The starting design is an 86-residue minibinder that lays its fourth helix against a mostly helical surface of its target, a DUF2785 domain-containing protein from Bacillales. Every structure here, and every gain, loss or tie, is computed rather than measured.

Target: MTSLSYTVPLAASELKKVLKVIQEGETIWEKDQEYLYIKSMVEHIGSTDSELRDSLIYGTFCKLTLDKQLDQQLLIELLKLCLGDNMLFKGIGESGSDTVFTRSFTTLLIALILYRDNEEGFLSSEMVLEIKDQLIDYINLENDMRGYVPRKGWAHSVAHVADAFDELVKNKNITEDLYEELLIALWNKVFVADTVYVHDEDERLLGPMMEMLDRGLKHEVIKNMIQVIHVELEKQKEMLEEESYWILYANVKNFLKSFYLRTDGLANLNSLHISIKQSILKM

Starting binder: MINVQGLTQQDYQEAAQAHREGNDAEAEEILRERPRRGRSSPSPPKRPPTDEDIKKAMKAIKLQRRGYPLRAYLELFKLKKEIEAS

Backbone model:
């Protein structure tokens, strides 16, 4: 039996105290307490207390991972927890509930682990491909598109999983032949009709798309998708209530404007830049 | 994570709170003065923070407020490495 199996996680108030001390730098991260603290951070990763969830738990994961204080084997174990039953997919499909905080900050933790793997190469090809499949399944199933939630802070599920896709695209185990399925998964989250994105989600979704273009995604793939946007919008106009259609329209138009700006002045993307402009003008 | 340079991550969170309250002058004061005062820290700074160091730390604070926590901490980590190399 491992010590992790028998470890009772700290309560939220106790964890806050510990993480503040760790972030003050007065206590060295102790290896014999490592499993207790990691299990406690995982237990509370979806806390509605944004100081605990964001500043303390995620901030401490960043501190430890970027300073290389968590070894590669522990990062592999943490990844397995992220992909398990009660983290990435906790309450998947729910909208407006607190389960979004667990899902969203799990994707952000996966992004951090992938960042470390992109430097050190410690995940197997099979592990990275599993992360890809699970992130695609997740983004397709996620229905909670909220950005900032009053009194609870950032949920930001779309923006956070886009950060994970950005690190995924940078990984040596994700080859160009896989880019189209990643692109489609991200693209589908532009076509949202239930709320207007107002927290830079369009820019965050563009991050991994631009990274794929830099890494060899054929421009024709994206150009073909842009060329049929007006057909997709006409289809949705016939299917959606009018208010929902105008929400969708706004999200698509804002995305195209952001994409247009991101491609401006880049000679190698000029044909794509022109295609984006033409799509905007047809709207 | 700036802790290596005499500024603790808790100091960063306090500066971030000052920014959220609309007081960037206080946020910059925290970032500039706490490394210089020789606070108890595992690694005192190699050099005092420059105006450019403060601008980079404020960029991270603004990113975190806007909901970019990974990018914010990567900026802080990059700043730490630049200071260590100087």
């Amino acid at each position: 039996m491992t010590s992790l199996s028998y470890t009772v996680p700290l309560a939220a108030s106790e964890l806050k105290k510990v993480l503040k001390v760790i972030q003050e730098g007065e206590t060295i991260w102790e290896k014999d307490q490592e499993y207790l603290y990691i299990k406690s951070m995982v237990e509370h990763i979806g806390s509605t207390d944004s100081e605990l969830r964001d500043s303390l738990i995620y901030g401490t994961f960043c501190k430890l991972t970027l300073d290389k204080q968590l070894d590669q084997q522990l990062l592999i174990e943490l990844l397995k927890l992220c992909l398990g039953d009660n983290m990435l997919f906790k309450g998947i499909g729910e909208s407006g509930s607190d389960t979004v905080f667990t899902r969203s900050f799990t994707t952000l933790l996966i992004a951090l682990i992938l960042y470390r793997d992109n430097e050190e190469g410690f995940l197997s090809s099979e592990m990275v491909l599993e992360i890809k499949d699970q992130l695609i399944d997740y983004i397709n199933l996620e229905n909670d598109m909220r950005g900032y939630v009053p009194r609870k802070g950032w949920a930001h599920s779309v923006a956070h999983v886009a950060d994970a896709f950005d690190e995924l695209v940078k990984n040596k185990n994700i080859t160009e032949d896989l880019y189209e399925e990643l692109l489609i998964a991200l693209w589908n989250k532009v076509f949202v009709a239930d709320t207007v994105y107002v927290h830079d989600e369009d820019e965050r979704l563009l991050g991994p798309m631009m990274e794929m273009l830099d890494r060899g995604l054929k421009h024709e793939v994206i150009k073909n998708m842009i060329q049929v946007i007006h057909v997709e919008l006409e289809k949705q106009k016939e299917m959606l209530e009018e208010e929902s259609y105008w929400i969708l329209y706004a999200n698509v138009k804002n995305f195209l404007k952001s994409f247009y700006l991101r491609t401006d002045g880049l000679a190698n993307l000029n044909s794509l830049h022109i295609s984006i402009k033409q799509s905007i003008l047809k709207m | 994570m700036i802790n290596v340079q005499g500024l603790t991550q808790q100091d960063y969170q306090e500066a971030a709170q000052a920014h959220r309250e609309g007081n960037d002058a206080e946020a910059e004061e925290i970032l500039r003065e706490r490394p210089r005062r020789g606070r108890s820290s595992p690694s005192p700074p190699k050099r005092p923070p420059t105006d450019e160091d403060i601008k980079k730390a404020m960029k991270a604070i603004k990113l975190q407020r806007r909901g970019y926590p990974l990018r914010a901490y990567l900026e802080l980590f990059k700043l730490k490495k630049e200071i260590e190399a100087s």

Along helix 4, binder residues P69, L70, L74 and F77 cover a hydrophobic patch formed by target Y58, L66, L108 and Y115. The preceding loop meets target H156, D200 and R204, while binder T8 and Q9 make a second foothold at target Q23 and E24. Each variant is built on, and compared with, the best design so far: the incumbent.

Binder L70, in helix 4, rests against target Y58. What does L70V do to target engagement?

Prediction: Much weaker engagement. The variant cannot be placed reliably on the target. Valine is shorter and less comfortable in a helix, and either could matter.

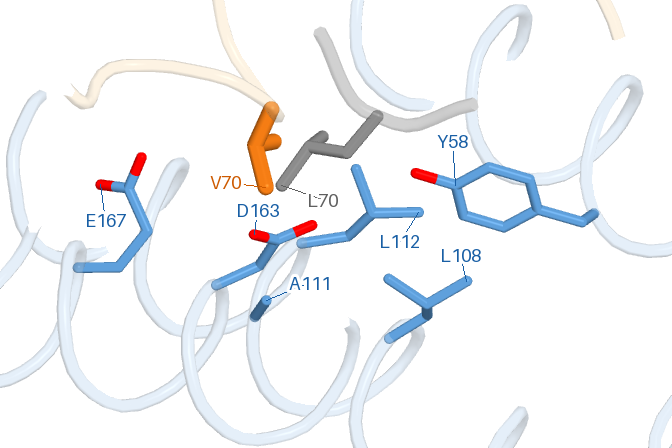
L70V near target Y58 and L108, with the old side chain gray, the new one orange and target residues blue. Here and below, any dashes link polar atoms that lie close in one sampled model; the discussion ignores those that don't recur across predictions.

Binder Q10, in helix 1, only grazes target Q23 and E24. Does Q10S hurt binding?

Prediction: No, it helps, and Q10S is carried forward. S10 sits against both residues and forms a backbone-to-backbone hydrogen bond with Q23. A smaller side chain may let the main chain come closer.

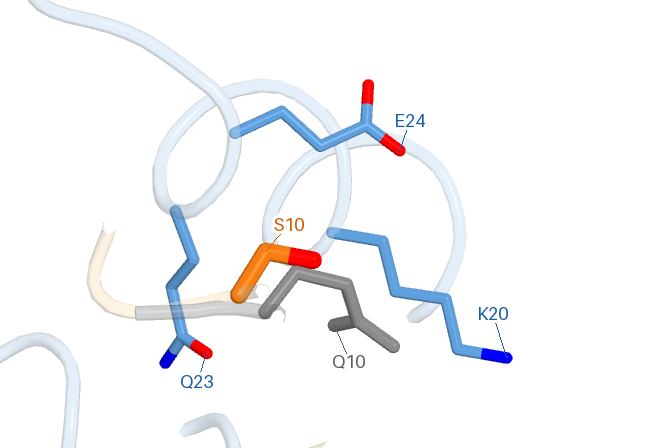
Q10S beside target K20, Q23 and E24.

Binder loop residue I2 has no steady partner, Q9 in helix 1 contacts target Q23, G59 and K63, and Y73 in helix 4 touches target G59 and C62. Is I2T+Q9Y+Y73Q worse at binding than the incumbent?

Prediction: No, it is better, and all three substitutions stay. T2 hydrogen-bonds to the backbone of target Q23. Y9 spreads across target K20, Q23, E24, S55 and L56 and hydrogen-bonds to E51, while Q73 retains C62. The broad tyrosine contact looks useful, but this variant alone cannot divide the credit.

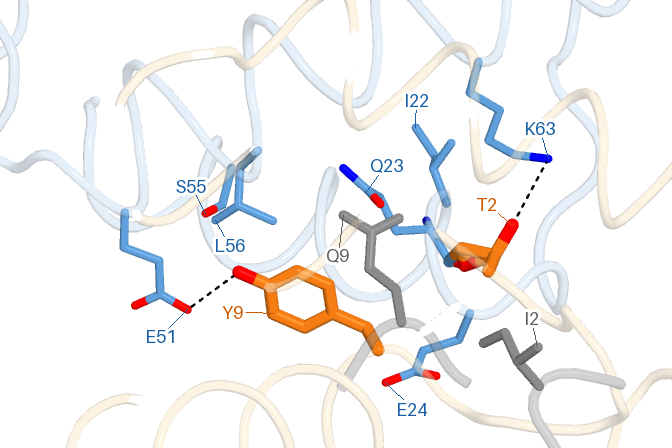
Q9Y and I2T near target Q23, E24 and E51, with the old binder laid onto the new pose.

Binder Q64, in helix 3, hydrogen-bonds to target D54. In helix 4, L70 meets target Y58, and F77 meets target L66 and D67. Is Q64Y+L70M+F77M expected to increase affinity?

Prediction: No, a large decrease is expected. No dependable bound arrangement emerges. Three contacting side chains change together, so none can be blamed individually.

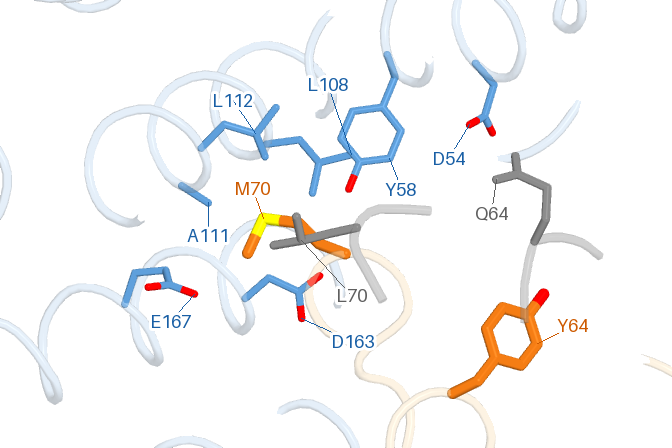
L70M and Q64Y near target D54, Y58 and L108.

Binder N3, in the opening loop, brushes target E24 and G25. Does N3D make the design bind better?

Prediction: No, binding stays about the same, and N3 remains. D3 forms a salt bridge with target K63 but also sits near the negative E26, so attraction and repulsion may cancel.

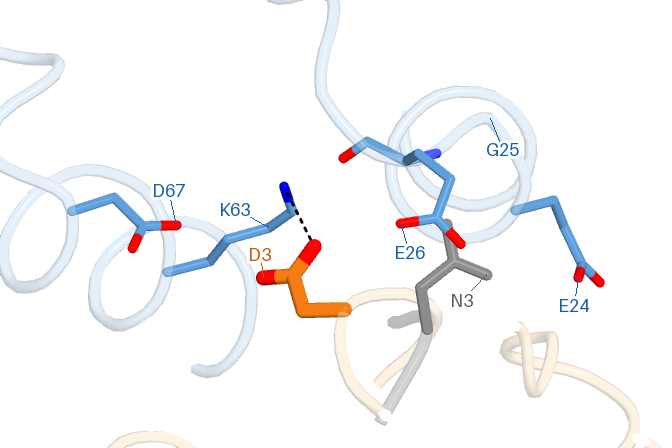
N3D among target E24, E26 and K63.

The ring of binder F77 lies against target L66 and D67. How does F77Y affect engagement?

Prediction: Engagement is much weaker, and the binder's position becomes uncertain. Tyrosine adds only a hydroxyl, which suggests the site has little room or little tolerance for a polar group.

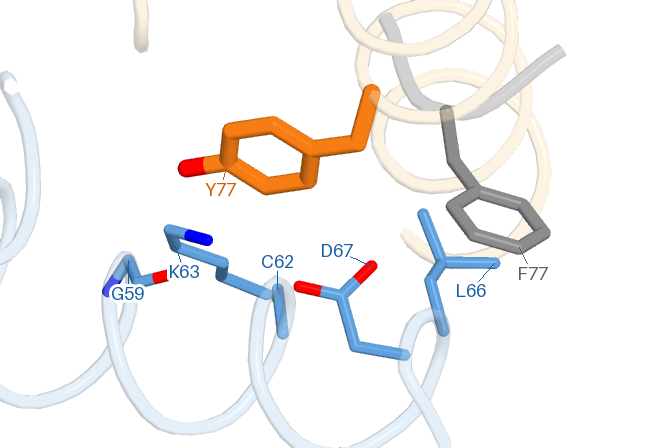
F77Y near target K63, L66 and D67.

Binder G67, in the loop between helices 3 and 4, hydrogen-bonds through its backbone to target R204. Does G67S hurt binding?

Prediction: Yes, binding suffers badly. The modelled complex is no longer trustworthy. Glycine fits tight spaces and adopts backbone angles that other residues resist, and this turn may need either property.

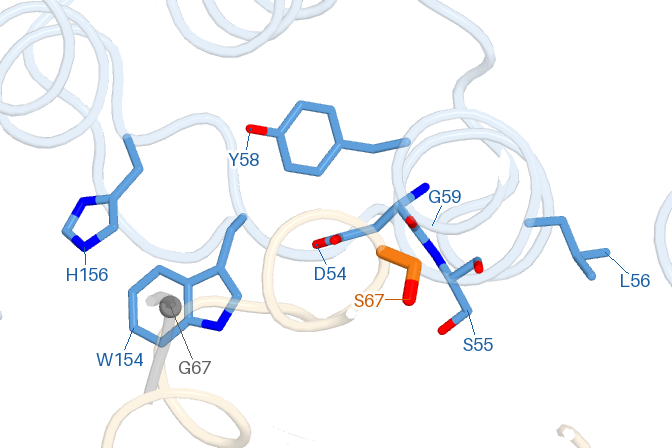
G67S laid onto the earlier design's pose, near target D54, W154 and H156.

Binder Q5, in the opening loop, makes no lasting contact with the target. Is Q5L worse at binding than the incumbent?

Prediction: No, it is better, and it becomes the incumbent. L5 has no steady target partner either, and binder F77 loses its contact with target D67. The contacts do not explain this gain.

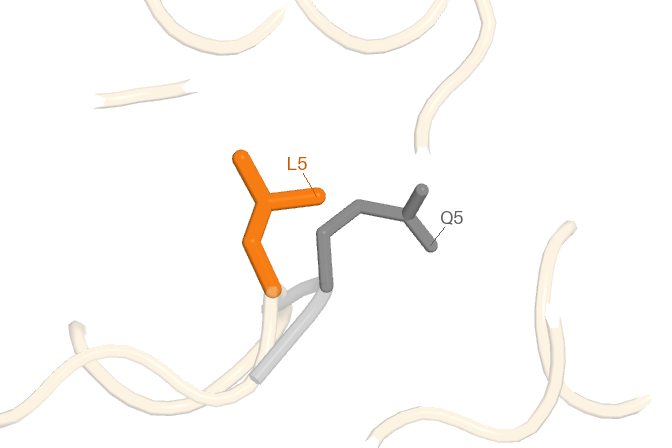
Q5L, with no target residue close enough to draw.

Binder Y9 lies across target K20, Q23, E24, E51 and L56, with a hydrogen bond to E51. Is Y9Q, which restores the starting residue, expected to increase affinity?

Prediction: No, a large decrease is expected. Q9 holds on only to target E24, and binder T8 loses its own contact there. This variant isolates position 9 and suggests that tyrosine's broad ring and hydroxyl anchor the second foothold.

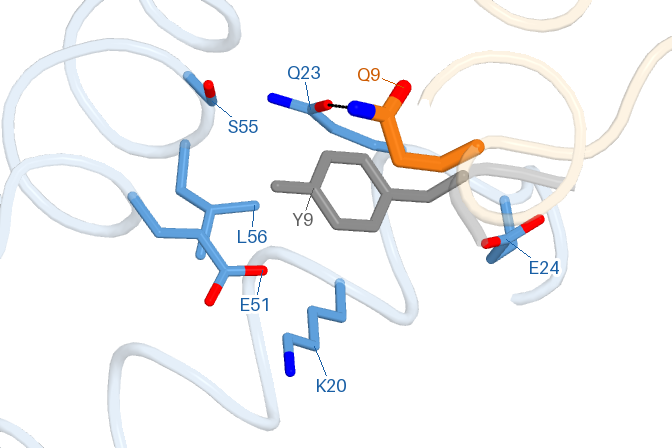
Y9Q facing target K20, E24, E51 and L56.

Binder G67 has no side chain and reaches target R204 through its backbone. Does G67L improve binding?

Prediction: No, it binds far worse. No convincing placement is found. As with serine, crowding or strain in the turn is a plausible cause.

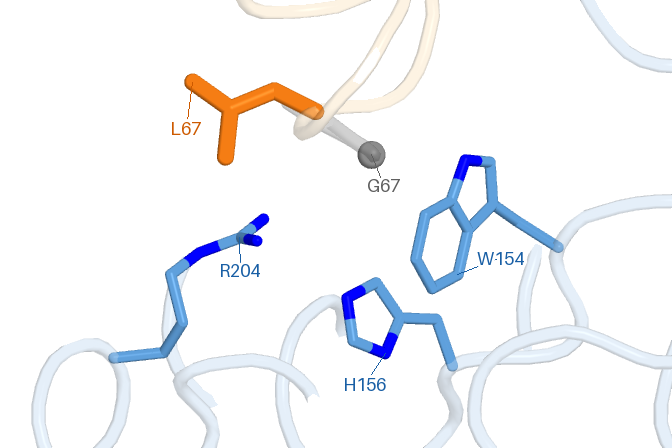
G67L laid onto the earlier design's pose, beside target W154, H156 and R204.

Binder Y9 spans the surface around target E24 and E51, R66 in helix 3 skims target W154 and H156, and P69 at the start of helix 4 presses against target Y58 and L108. What is the consequence of Y9R+R66H+P69T for engagement?

Prediction: Weaker engagement. R9 forms a salt bridge with target E51, H66 remains marginal, and T69 keeps proline's partners. Binder L70 and F77 gain contacts, but T8 loses target E24 and R65 loses its backbone hydrogen bond to target W154. The losses may outweigh the gains, though no single substitution can be held responsible.

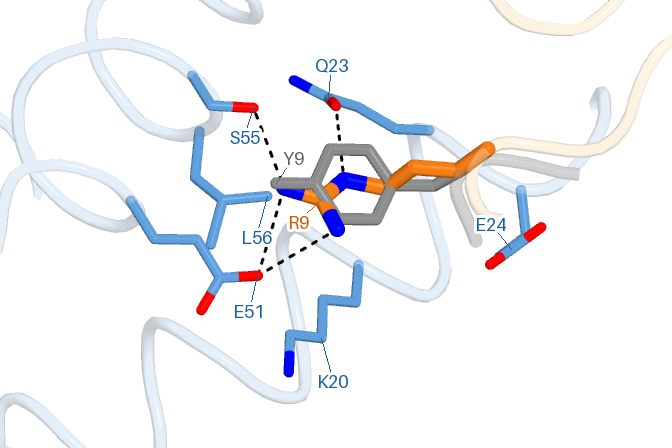
Y9R near target Q23, E24, E51 and S55.

Binder Y68, in the loop before helix 4, leans on target R204. Does Y68D hurt binding?

Prediction: No, it is essentially neutral, and the incumbent keeps Y68. D68 still touches R204 and adds a salt bridge to it, but the nearby negative charge of target D163 may offset the benefit.

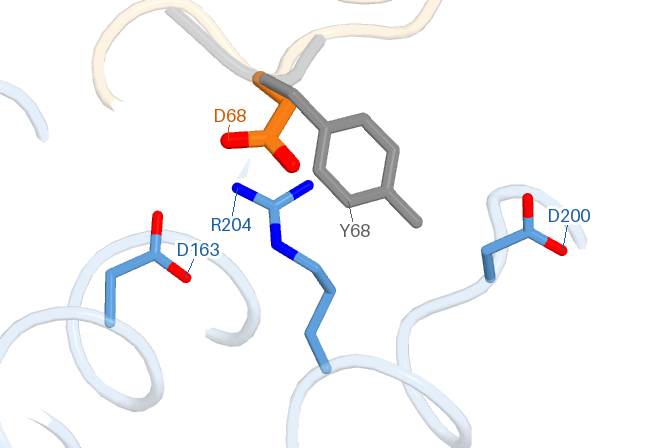
Y68D among target D163, D200 and R204.

Binder L70 contacts target Y58 from just after P69 in helix 4. Is L70P worse at binding than the incumbent?

Prediction: Yes, far worse. The binder has no well-defined seat on the target. Like valine, proline lacks leucine's reach, and a second consecutive proline may also distort the start of the helix.

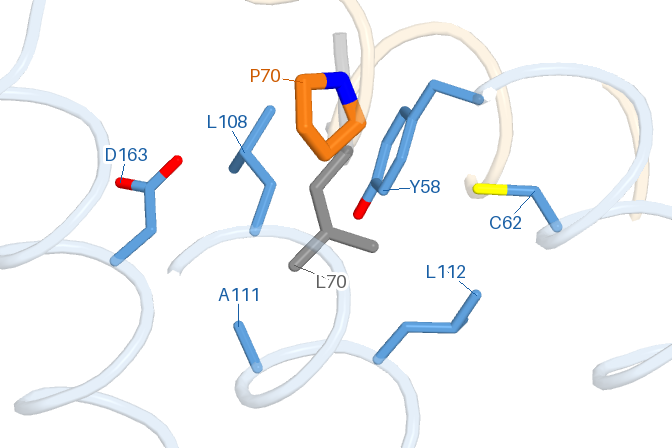
L70P laid onto the earlier design's pose, near target Y58, L108 and A111.

In the incumbent, binder F77 rests on target L66. Is F77K expected to increase affinity?

Prediction: No, a large decrease is expected. K77 still touches L66 and forms a salt bridge with target E119, but binder L70 loses target Y58. An added charge pair apparently cannot replace the fit of a nonpolar ring.

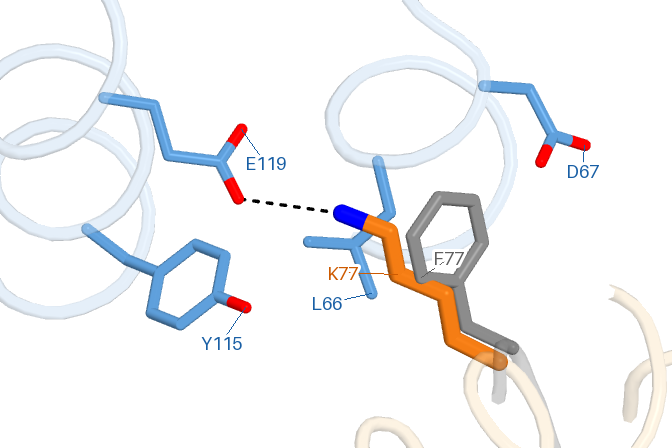
F77K near target L66, Y115 and E119.

The backbone of binder G67 hydrogen-bonds to the positively charged target R204. Does G67E make the design bind better?

Prediction: No, it binds far worse. No reliable complex results. Small polar, hydrophobic and acidic replacements all fare badly, which points to a need for glycine itself.

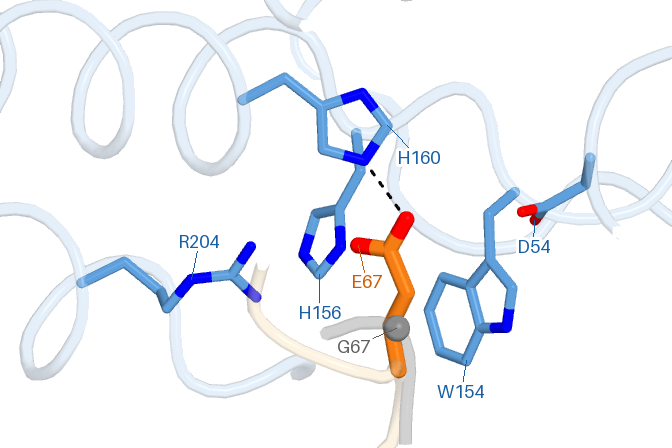
G67E near target D54, H156 and R204.

Binder F77 presents a large, flat side chain to target L66. What does F77A do to engagement?

Prediction: Much weaker engagement. The variant has no credible binding position. Alanine suits a helix, so the missing ring is the likelier cause, and the tyrosine and lysine results also suggest a need for phenylalanine's shape and nonpolar character.

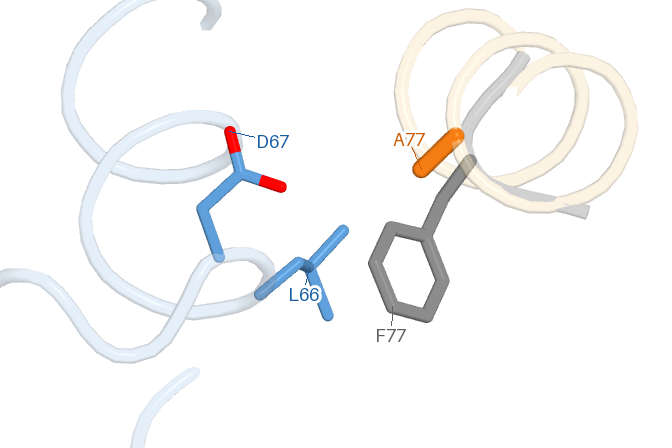
F77A laid onto the earlier design's pose, beside target L66 and D67.

The best design overall carries I2T+Q5L+Q9Y+Q10S+Y73Q. It is predicted to bind far better than the start, and its interface is modelled with confidence.

Final binder: MTNVLGLTYSDYQEAAQAHREGNDAEAEEILRERPRRGRSSPSPPKRPPTDEDIKKAMKAIKLQRRGYPLRAQLELFKLKKEIEAS

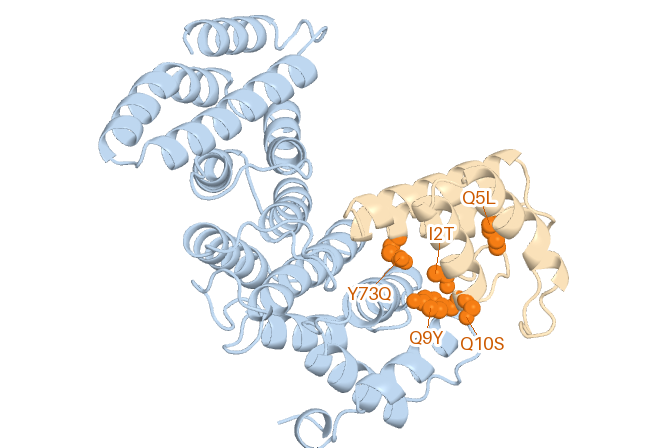
The final complex, with the target pale blue, the binder pale orange and side chains that differ from the start as orange spheres.

The predictions favor a binder that holds this target in two places. One is the hydrophobic face of helix 4, with leucine at 70 against target Y58 and phenylalanine at 77 against target L66. Binder P69 and L74 complete that face, though neither is tested alone. The other is tyrosine at binder position 9, covering target K20, Q23, E24 and L56 and hydrogen-bonding to E51. Serine is preferred to glutamine at 10, and leucine to glutamine at 5, the latter for no visible reason. The turn into helix 4 does best with glycine at 67, whose backbone meets target R204.

The same predictions argue against adding a side chain at 67, putting valine or proline at 70, making 77 smaller or more polar, or returning 9 to glutamine. New salt bridges bring no computed benefit at binder positions 3 and 68, where a like charge also lies nearby, and the one at 77 does not make up for losing the ring.